Substitutions in a minibinder against a SiaC family protein

The target is a SiaC family regulatory phosphoprotein domain-containing protein from Cytophagales.

Target sequence: MSNQPNPELTPPNIIIKGSKKFDITPSVNFNGQTGICKISGESHHQNDRDFYLPLVQWIRNYAKTGRPLEFNFKFIYFSTASSKQILLLIEALKQYEQAGGVVTVNWYYPEDDEEILEEAEDYIHATNLKMNLISY

Starting binder sequence: SKEDRFEDALEFLKEQYGEEFADEFVKRAKKLAKENRDKSNDELYKIFGKLWSEMGGSSADYILMRKVGRAVIRVFKNQ

Predicted structure:
Amino acid sequence: MSNQPNPELTPPNIIIKGSKKFDITPSVNFNGQTGICKISGESHHQNDRDFYLPLVQWIRNYAKTGRPLEFNFKFIYFSTASSKQILLLIEALKQYEQAGGVVTVNWYYPEDDEEILEEAEDYIHATNLKMNLISY
Amino acid sequence: SKEDRFEDALEFLKEQYGEEFADEFVKRAKKLAKENRDKSNDELYKIFGKLWSEMGGSSADYILMRKVGRAVIRVFKNQ
């Protein structure tokens, strides 16, 4: 019982369709049943703390289950303000890995866009979270 | 564009550290990038990191410093 997944601890799934109108927000699919999560698209807004805080908390709650987590980043662009909030996501993933969680992180970057790749390298340096860097 | 990314990073730096700090860091970083055109970007980031620390920038804001520095390199190093 102590080392078994506990479905009652699994947080509710988060599914958000990205917005492109005025607060450009990424698409999100966090699936607690599979442990497969994705955040993709663009993140452009001045204060995105309200958008990202529930996502960070989802990771922390999922970590209580002890179950494997696969987390996929597929950003096209994100603002400097968003990059600070994305760091909190990555720190939450590192905390789970450090606590003994099985965490797989895939960071997708366009082959011809060195900026997205370099952002991932900065996050790796800042947190020591292992990431698979995947060109497409 | 590279210029758009630079303006975004500069605006955020002004919001976090104030206009005087932001303008001075960018001014000195531009000069260092131009003076060190023959150095690798990794060497420039180390130089920017020393500047950041000397000006009282927080080590907790490493990502911000790198993002501003990268924008300076991409727009101004080869002008």

All structures and binding changes described here are computational predictions rather than experimental observations.

1. R66Q replaces an arginine on binder helix 4 that lies against target D122 and forms a salt bridge with it. The mutant is expected to be a weaker binder, so the starting design remains the parent sequence. Glutamine only grazes target D122, H125 and A126, and the lost charge pairing probably accounts for the decline.

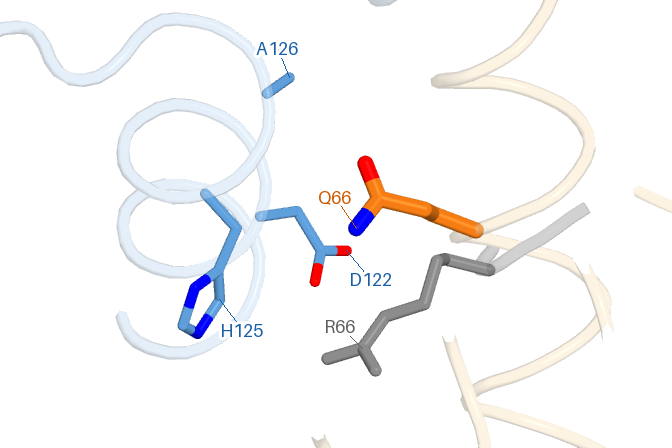
R66Q beside target D122, H125 and A126, with the old side chain gray, the new one orange and target residues blue. The close-ups each come from a single predicted structure, whose polar contacts are dashed; only those that persist from model to model count as bonds in the text.

2. I63L/K67Y alters helix 4, where I63 nestles against target L87, D122, Y123 and A126, and K67 touches target T80 and S83 while pairing with E119. The combination is predicted to be very harmful. Leucine loses target A126, and tyrosine meets the lysine's partners without a salt bridge. Either loss could be responsible.

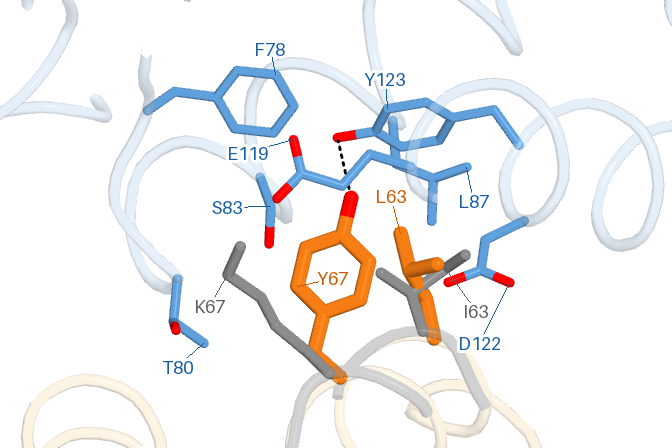
I63L/K67Y with target F78, T80, S83, L87, E119, D122 and Y123.

3. R5F/E15D changes helix 1, where R5 pairs with target D113 and rests on E115, while binder E15 makes no lasting contact. Together they are predicted to be harmless but bring no gain, and neither is kept. Phenylalanine settles against target Y77, F78, E115, I116 and E119, and binder D15 stays free. The new packing may offset the lost salt bridges, which include that of binder R74 to target E114.

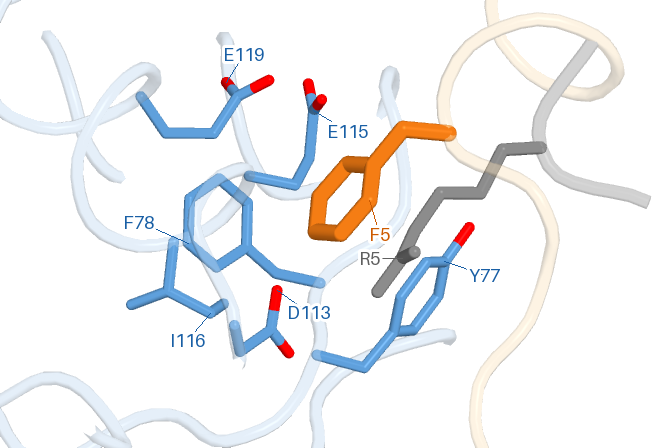
R5F with target Y77, F78, D113, E115, I116 and E119.

4. D8M/Y62N replaces an aspartate that touches target S79 and hydrogen-bonds to the backbone and side chain of T80, and a tyrosine lying against target H125 and A126. By the model, this mutant is far less likely to bind. It cannot be placed reliably on the target, so its contacts are unknown. Losing the hydrogen bonds, the aromatic packing or both may be the cause.

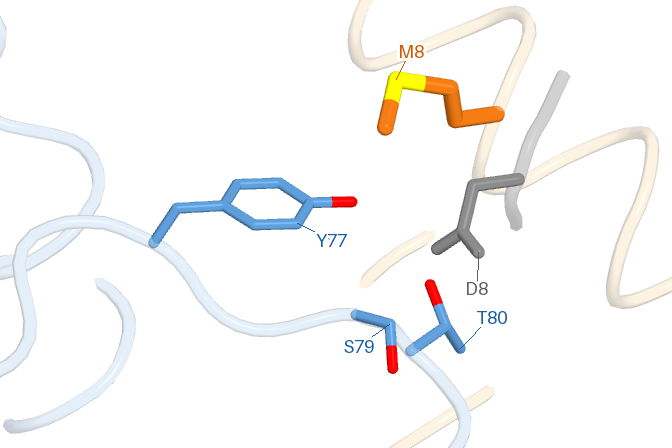
D8M with target Y77, S79 and T80.

5. D61Q/I63Y changes a loop aspartate that skims target K84, and the isoleucine against target L87, D122, Y123 and A126. The mutant is expected to bind about as well as the parent sequence, which stays in place. Glutamine makes no lasting contact, and tyrosine lies against target K84 and L87. This packing, with a new hydrogen bond from binder K67 to target S83, may compensate for the contacts given up.

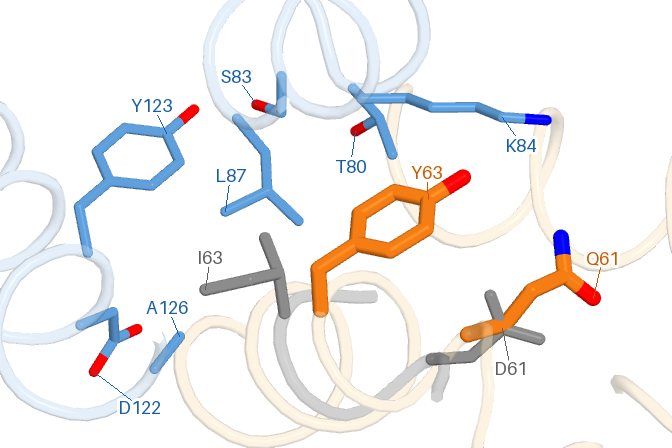
D61Q/I63Y with target T80, S83, K84, L87, D122, Y123 and A126.

6. F12H/K67G replaces a helix 1 phenylalanine covering target T80, A81 and K84, and the lysine paired with target E119. The result is less likely to bind, by the model. Histidine keeps target T80 and A81 but loses K84, and glycine holds none of the lysine's contacts. Both substitutions plausibly contribute.

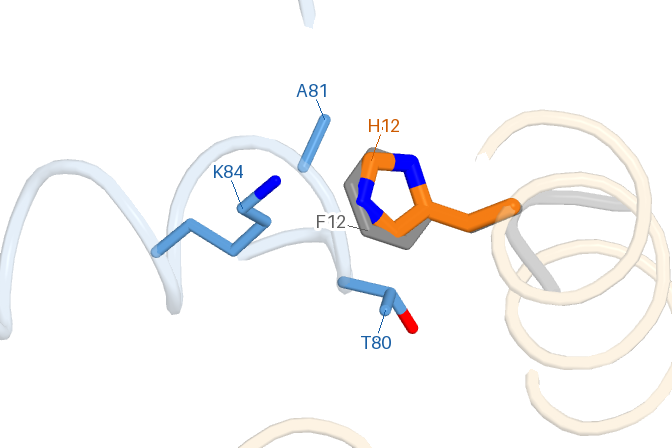
F12H with target T80, A81 and K84.

7. E15L replaces a helix 1 glutamate that has no persistent contact with the target. The substitution is predicted to be helpful and joins the parent sequence. Leucine makes no such contact either, though binder R5 gains a salt bridge to target E115. The effect seems indirect, perhaps because leucine favors a helix or because removing a negative charge suits an acidic site.

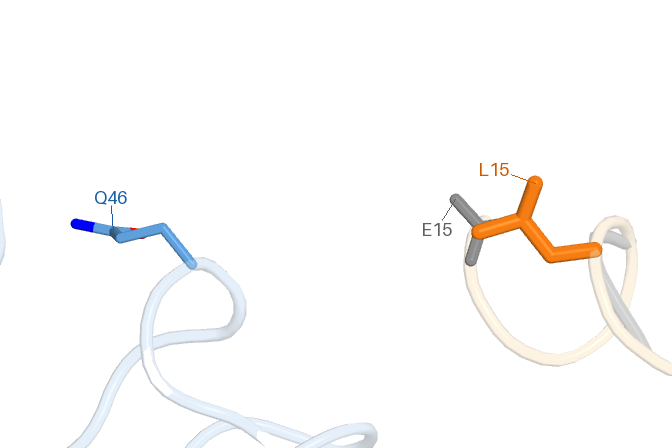
E15L with target Q46.

8. R70H changes a helix 4 arginine that runs along target E115 and E118 and forms salt bridges with E118 and D122. This mutant is expected to be a much weaker binder. Histidine touches target E118 and hydrogen-bonds to D122, but a short, mostly neutral ring probably cannot replace the charge pairing. Binder Y62 and I63 also lose some packing.

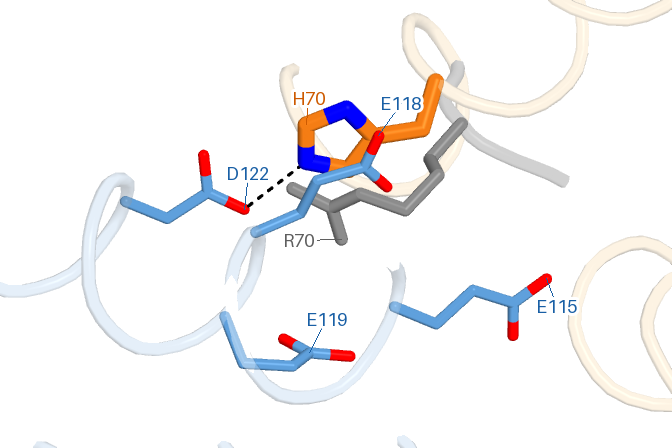
R70H with target E115, E118, E119 and D122.

9. I63Q puts an amide where isoleucine meets target L87, D122, Y123 and A126. It is predicted to be very harmful. Glutamine retains only target L87 and Y123, and binder Y62 loses target A126. This largely hydrophobic patch likely offers little in return for stripping water from a polar group.

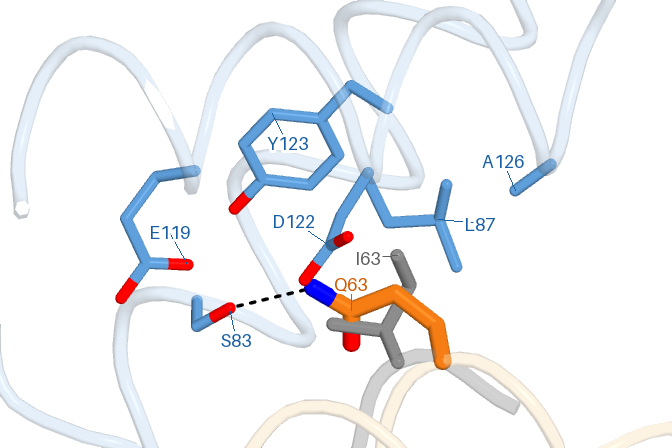
I63Q with target S83, L87, E119, D122, Y123 and A126.

10. R70G removes the side chain that reaches target E115, E118 and D122. The model finds the mutant far less likely to bind. Glycine has no lasting contact with these acids, the simplest explanation, and its flexibility may also loosen helix 4.

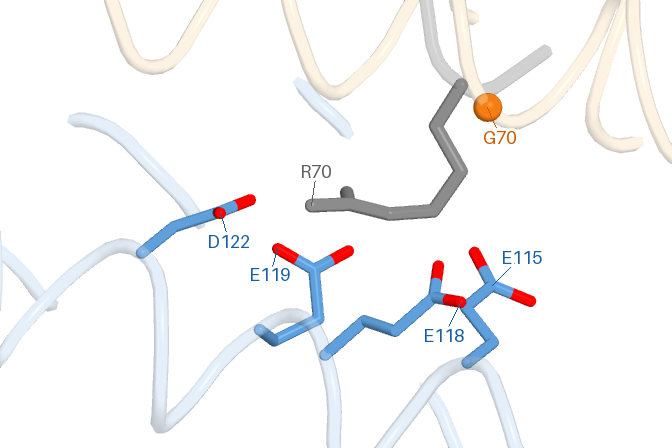
R70G with target E115, E118, E119 and D122.

11. K67R exchanges a lysine that, in the parent sequence, hydrogen-bonds to the backbone of target F78, touches T80 and S83, and pairs with E119. The mutant is expected to be a stronger binder and becomes the parent sequence. Arginine preserves those contacts, adding a hydrogen bond to target T80 and packing against E119. Its broad guanidinium group probably helps by reaching more partners with the same charge.

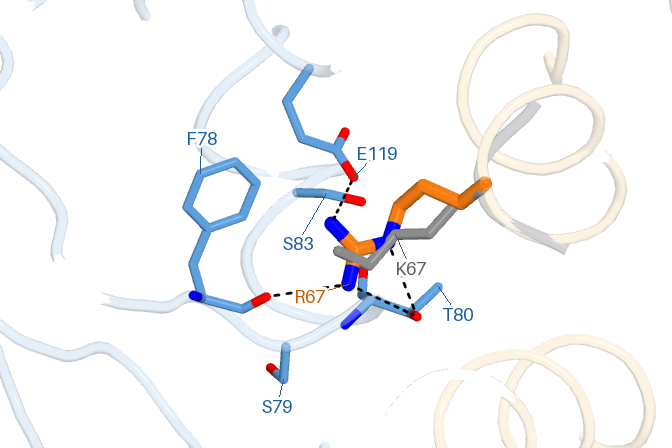
K67R with target F78, S79, T80, S83 and E119.

12. L64N replaces a helix 4 leucine that only brushes target T80. The change is predicted to be very harmful. Asparagine sits against target T80 and binder D61 gains a salt bridge to target K84, while binder R5, D8 and I63 give up some contacts. These mixed shifts do not clearly explain the large drop; leucine may support the binder's own fold.

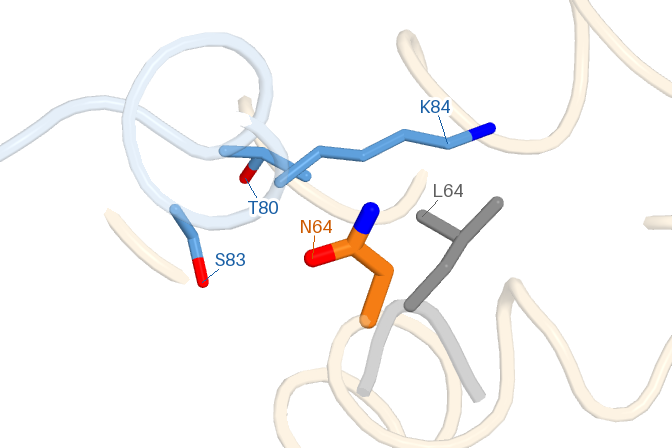
L64N with target T80, S83 and K84.

13. Y17R/M65R changes positions on helices 1 and 4, neither in regular contact with the target. By the model, the mutant is more likely to bind, and both substitutions enter the parent sequence. Neither arginine engages the target steadily, so contacts do not explain the gain. Long-range attraction to the acidic site is possible, but neither substitution can be credited alone.

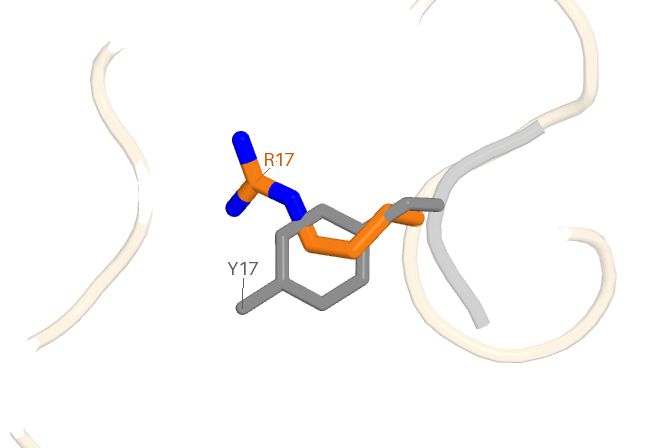
Y17R, with no target residue near enough to be drawn.

14. R70Y replaces the arginine that now forms salt bridges with target E118, E119 and D122 and also leans on E115. A much weaker binder is expected. Tyrosine touches only target E118, suggesting that aromatic bulk is no substitute for charge here.

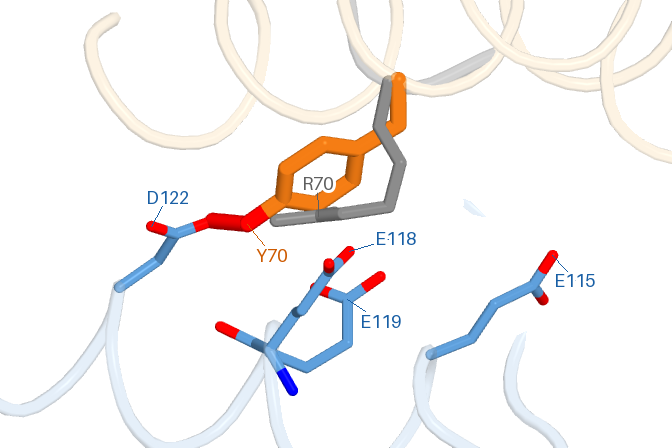
R70Y with target E115, E118, E119 and D122.

15. R70M swaps the same arginine, amid target E115, E118, E119 and D122, for a flexible, neutral side chain. This is predicted to be very harmful. Methionine preserves the packing against target E115 and E118 but forms no salt bridges, which points to charge as the main requirement.

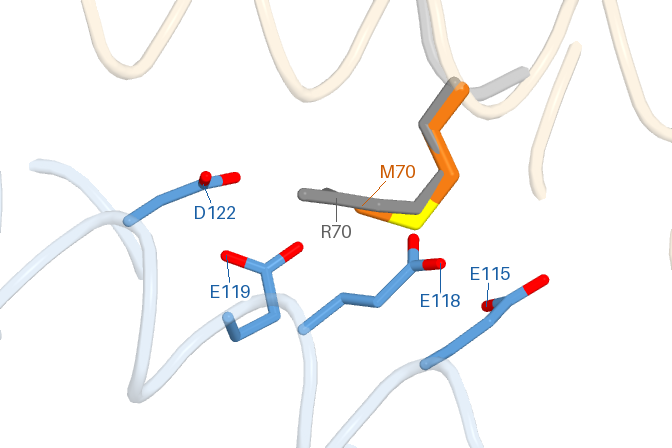
R70M with target E115, E118, E119 and D122.

16. Q16K/R66N changes a helix 1 glutamine that lightly touches target K84, and the arginine paired with target D122. The mutant is far less likely to bind, by the model. The new lysine brings a like charge close to target K84, while asparagine meets target D122 with a hydrogen bond in place of the salt bridge. Repulsion and lost attraction may add up.

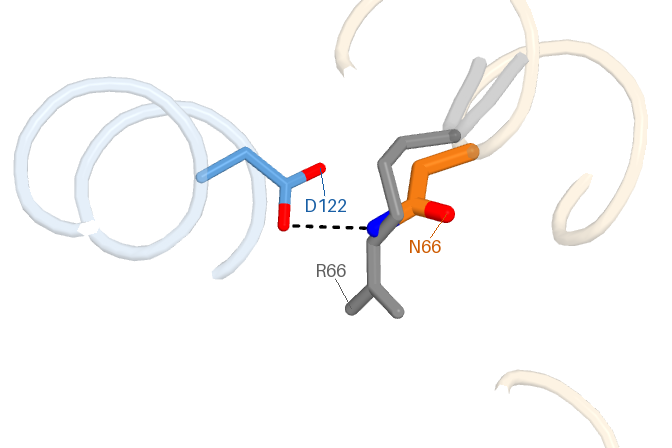
R66N with target D122.

17. Y62W enlarges the helix 4 ring that rests on target D122, H125 and A126. It is expected to give a much weaker binder. Tryptophan leaves target H125 and reaches L87 and Y123, while binder I63 trades target D122, Y123 and A126 for S83 and K84. The larger ring appears to crowd its neighbor out of place.

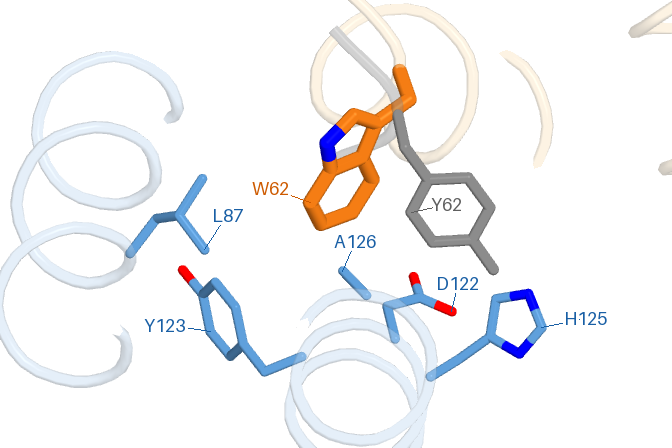
Y62W with target L87, D122, Y123, H125 and A126.

18. A29M/R66W replaces a helix 2 alanine with no lasting target contact, and the arginine paired with target D122. The combination is predicted to be very harmful. Methionine stays off the interface, tryptophan lies against target D122 and H125, and binder Y62 loses target D122. The missing salt bridge is a likely cause, though methionine could also disturb the fold.

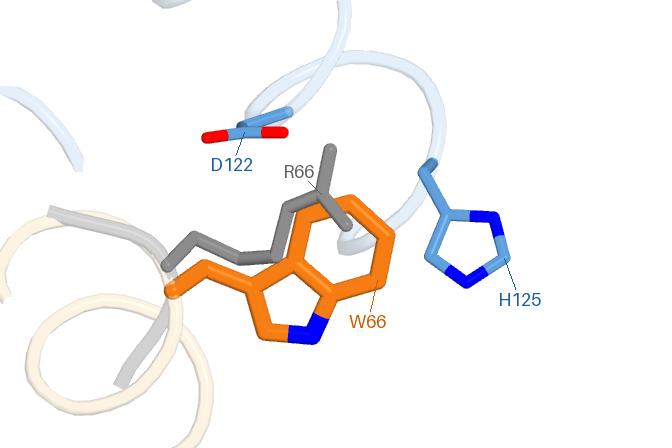
R66W with target D122 and H125.

The best design is mutant 13, which carries E15L/Y17R/M65R/K67R. It is expected to be a much stronger binder than the starting design, and its interface is modelled with confidence.

Final binder sequence: SKEDRFEDALEFLKLQRGEEFADEFVKRAKKLAKENRDKSNDELYKIFGKLWSEMGGSSADYILRRRVGRAVIRVFKNQ

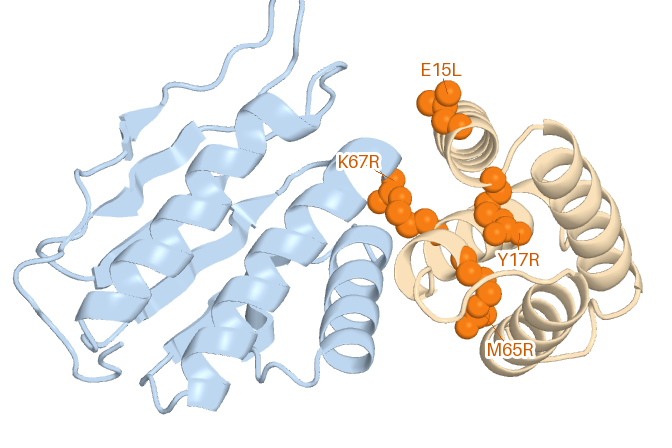
The whole final complex, with the target pale blue, the binder pale orange and side chains that differ from the start as orange spheres.

Against this target, the predictions favor long, positive side chains on helix 4, facing target E115, E118, E119 and D122. Binder R70 tolerates none of the replacements tried, and is flanked by R66, paired with target D122, and R74, paired with target E115 and E118. At binder position 67, arginine is preferred to lysine, probably because it adds a hydrogen bond to target T80 while still holding F78 and E119.

Around these charges, the predictions favor closely fitting side chains: binder Y62 against target H125 and A126, and binder I63 against target L87 and Y123, although tyrosine at 63 is tolerated alongside D61Q. On helix 1, D8 supplies hydrogen bonds to target T80, F12 covers target T80, A81 and K84, and R5 pairs with target E115 but appears replaceable by phenylalanine. Away from direct contact, leucine at 15 and the arginine pair at 17 and 65 are favored.

The predictions argue against neutral residues at binder positions 66, 67 and 70, polar amides at 63 and 64, and tryptophan at 62. A positive charge beside target K84 may also be worth avoiding, though that evidence, like the evidence against neutral residues at 67, comes only from double mutants.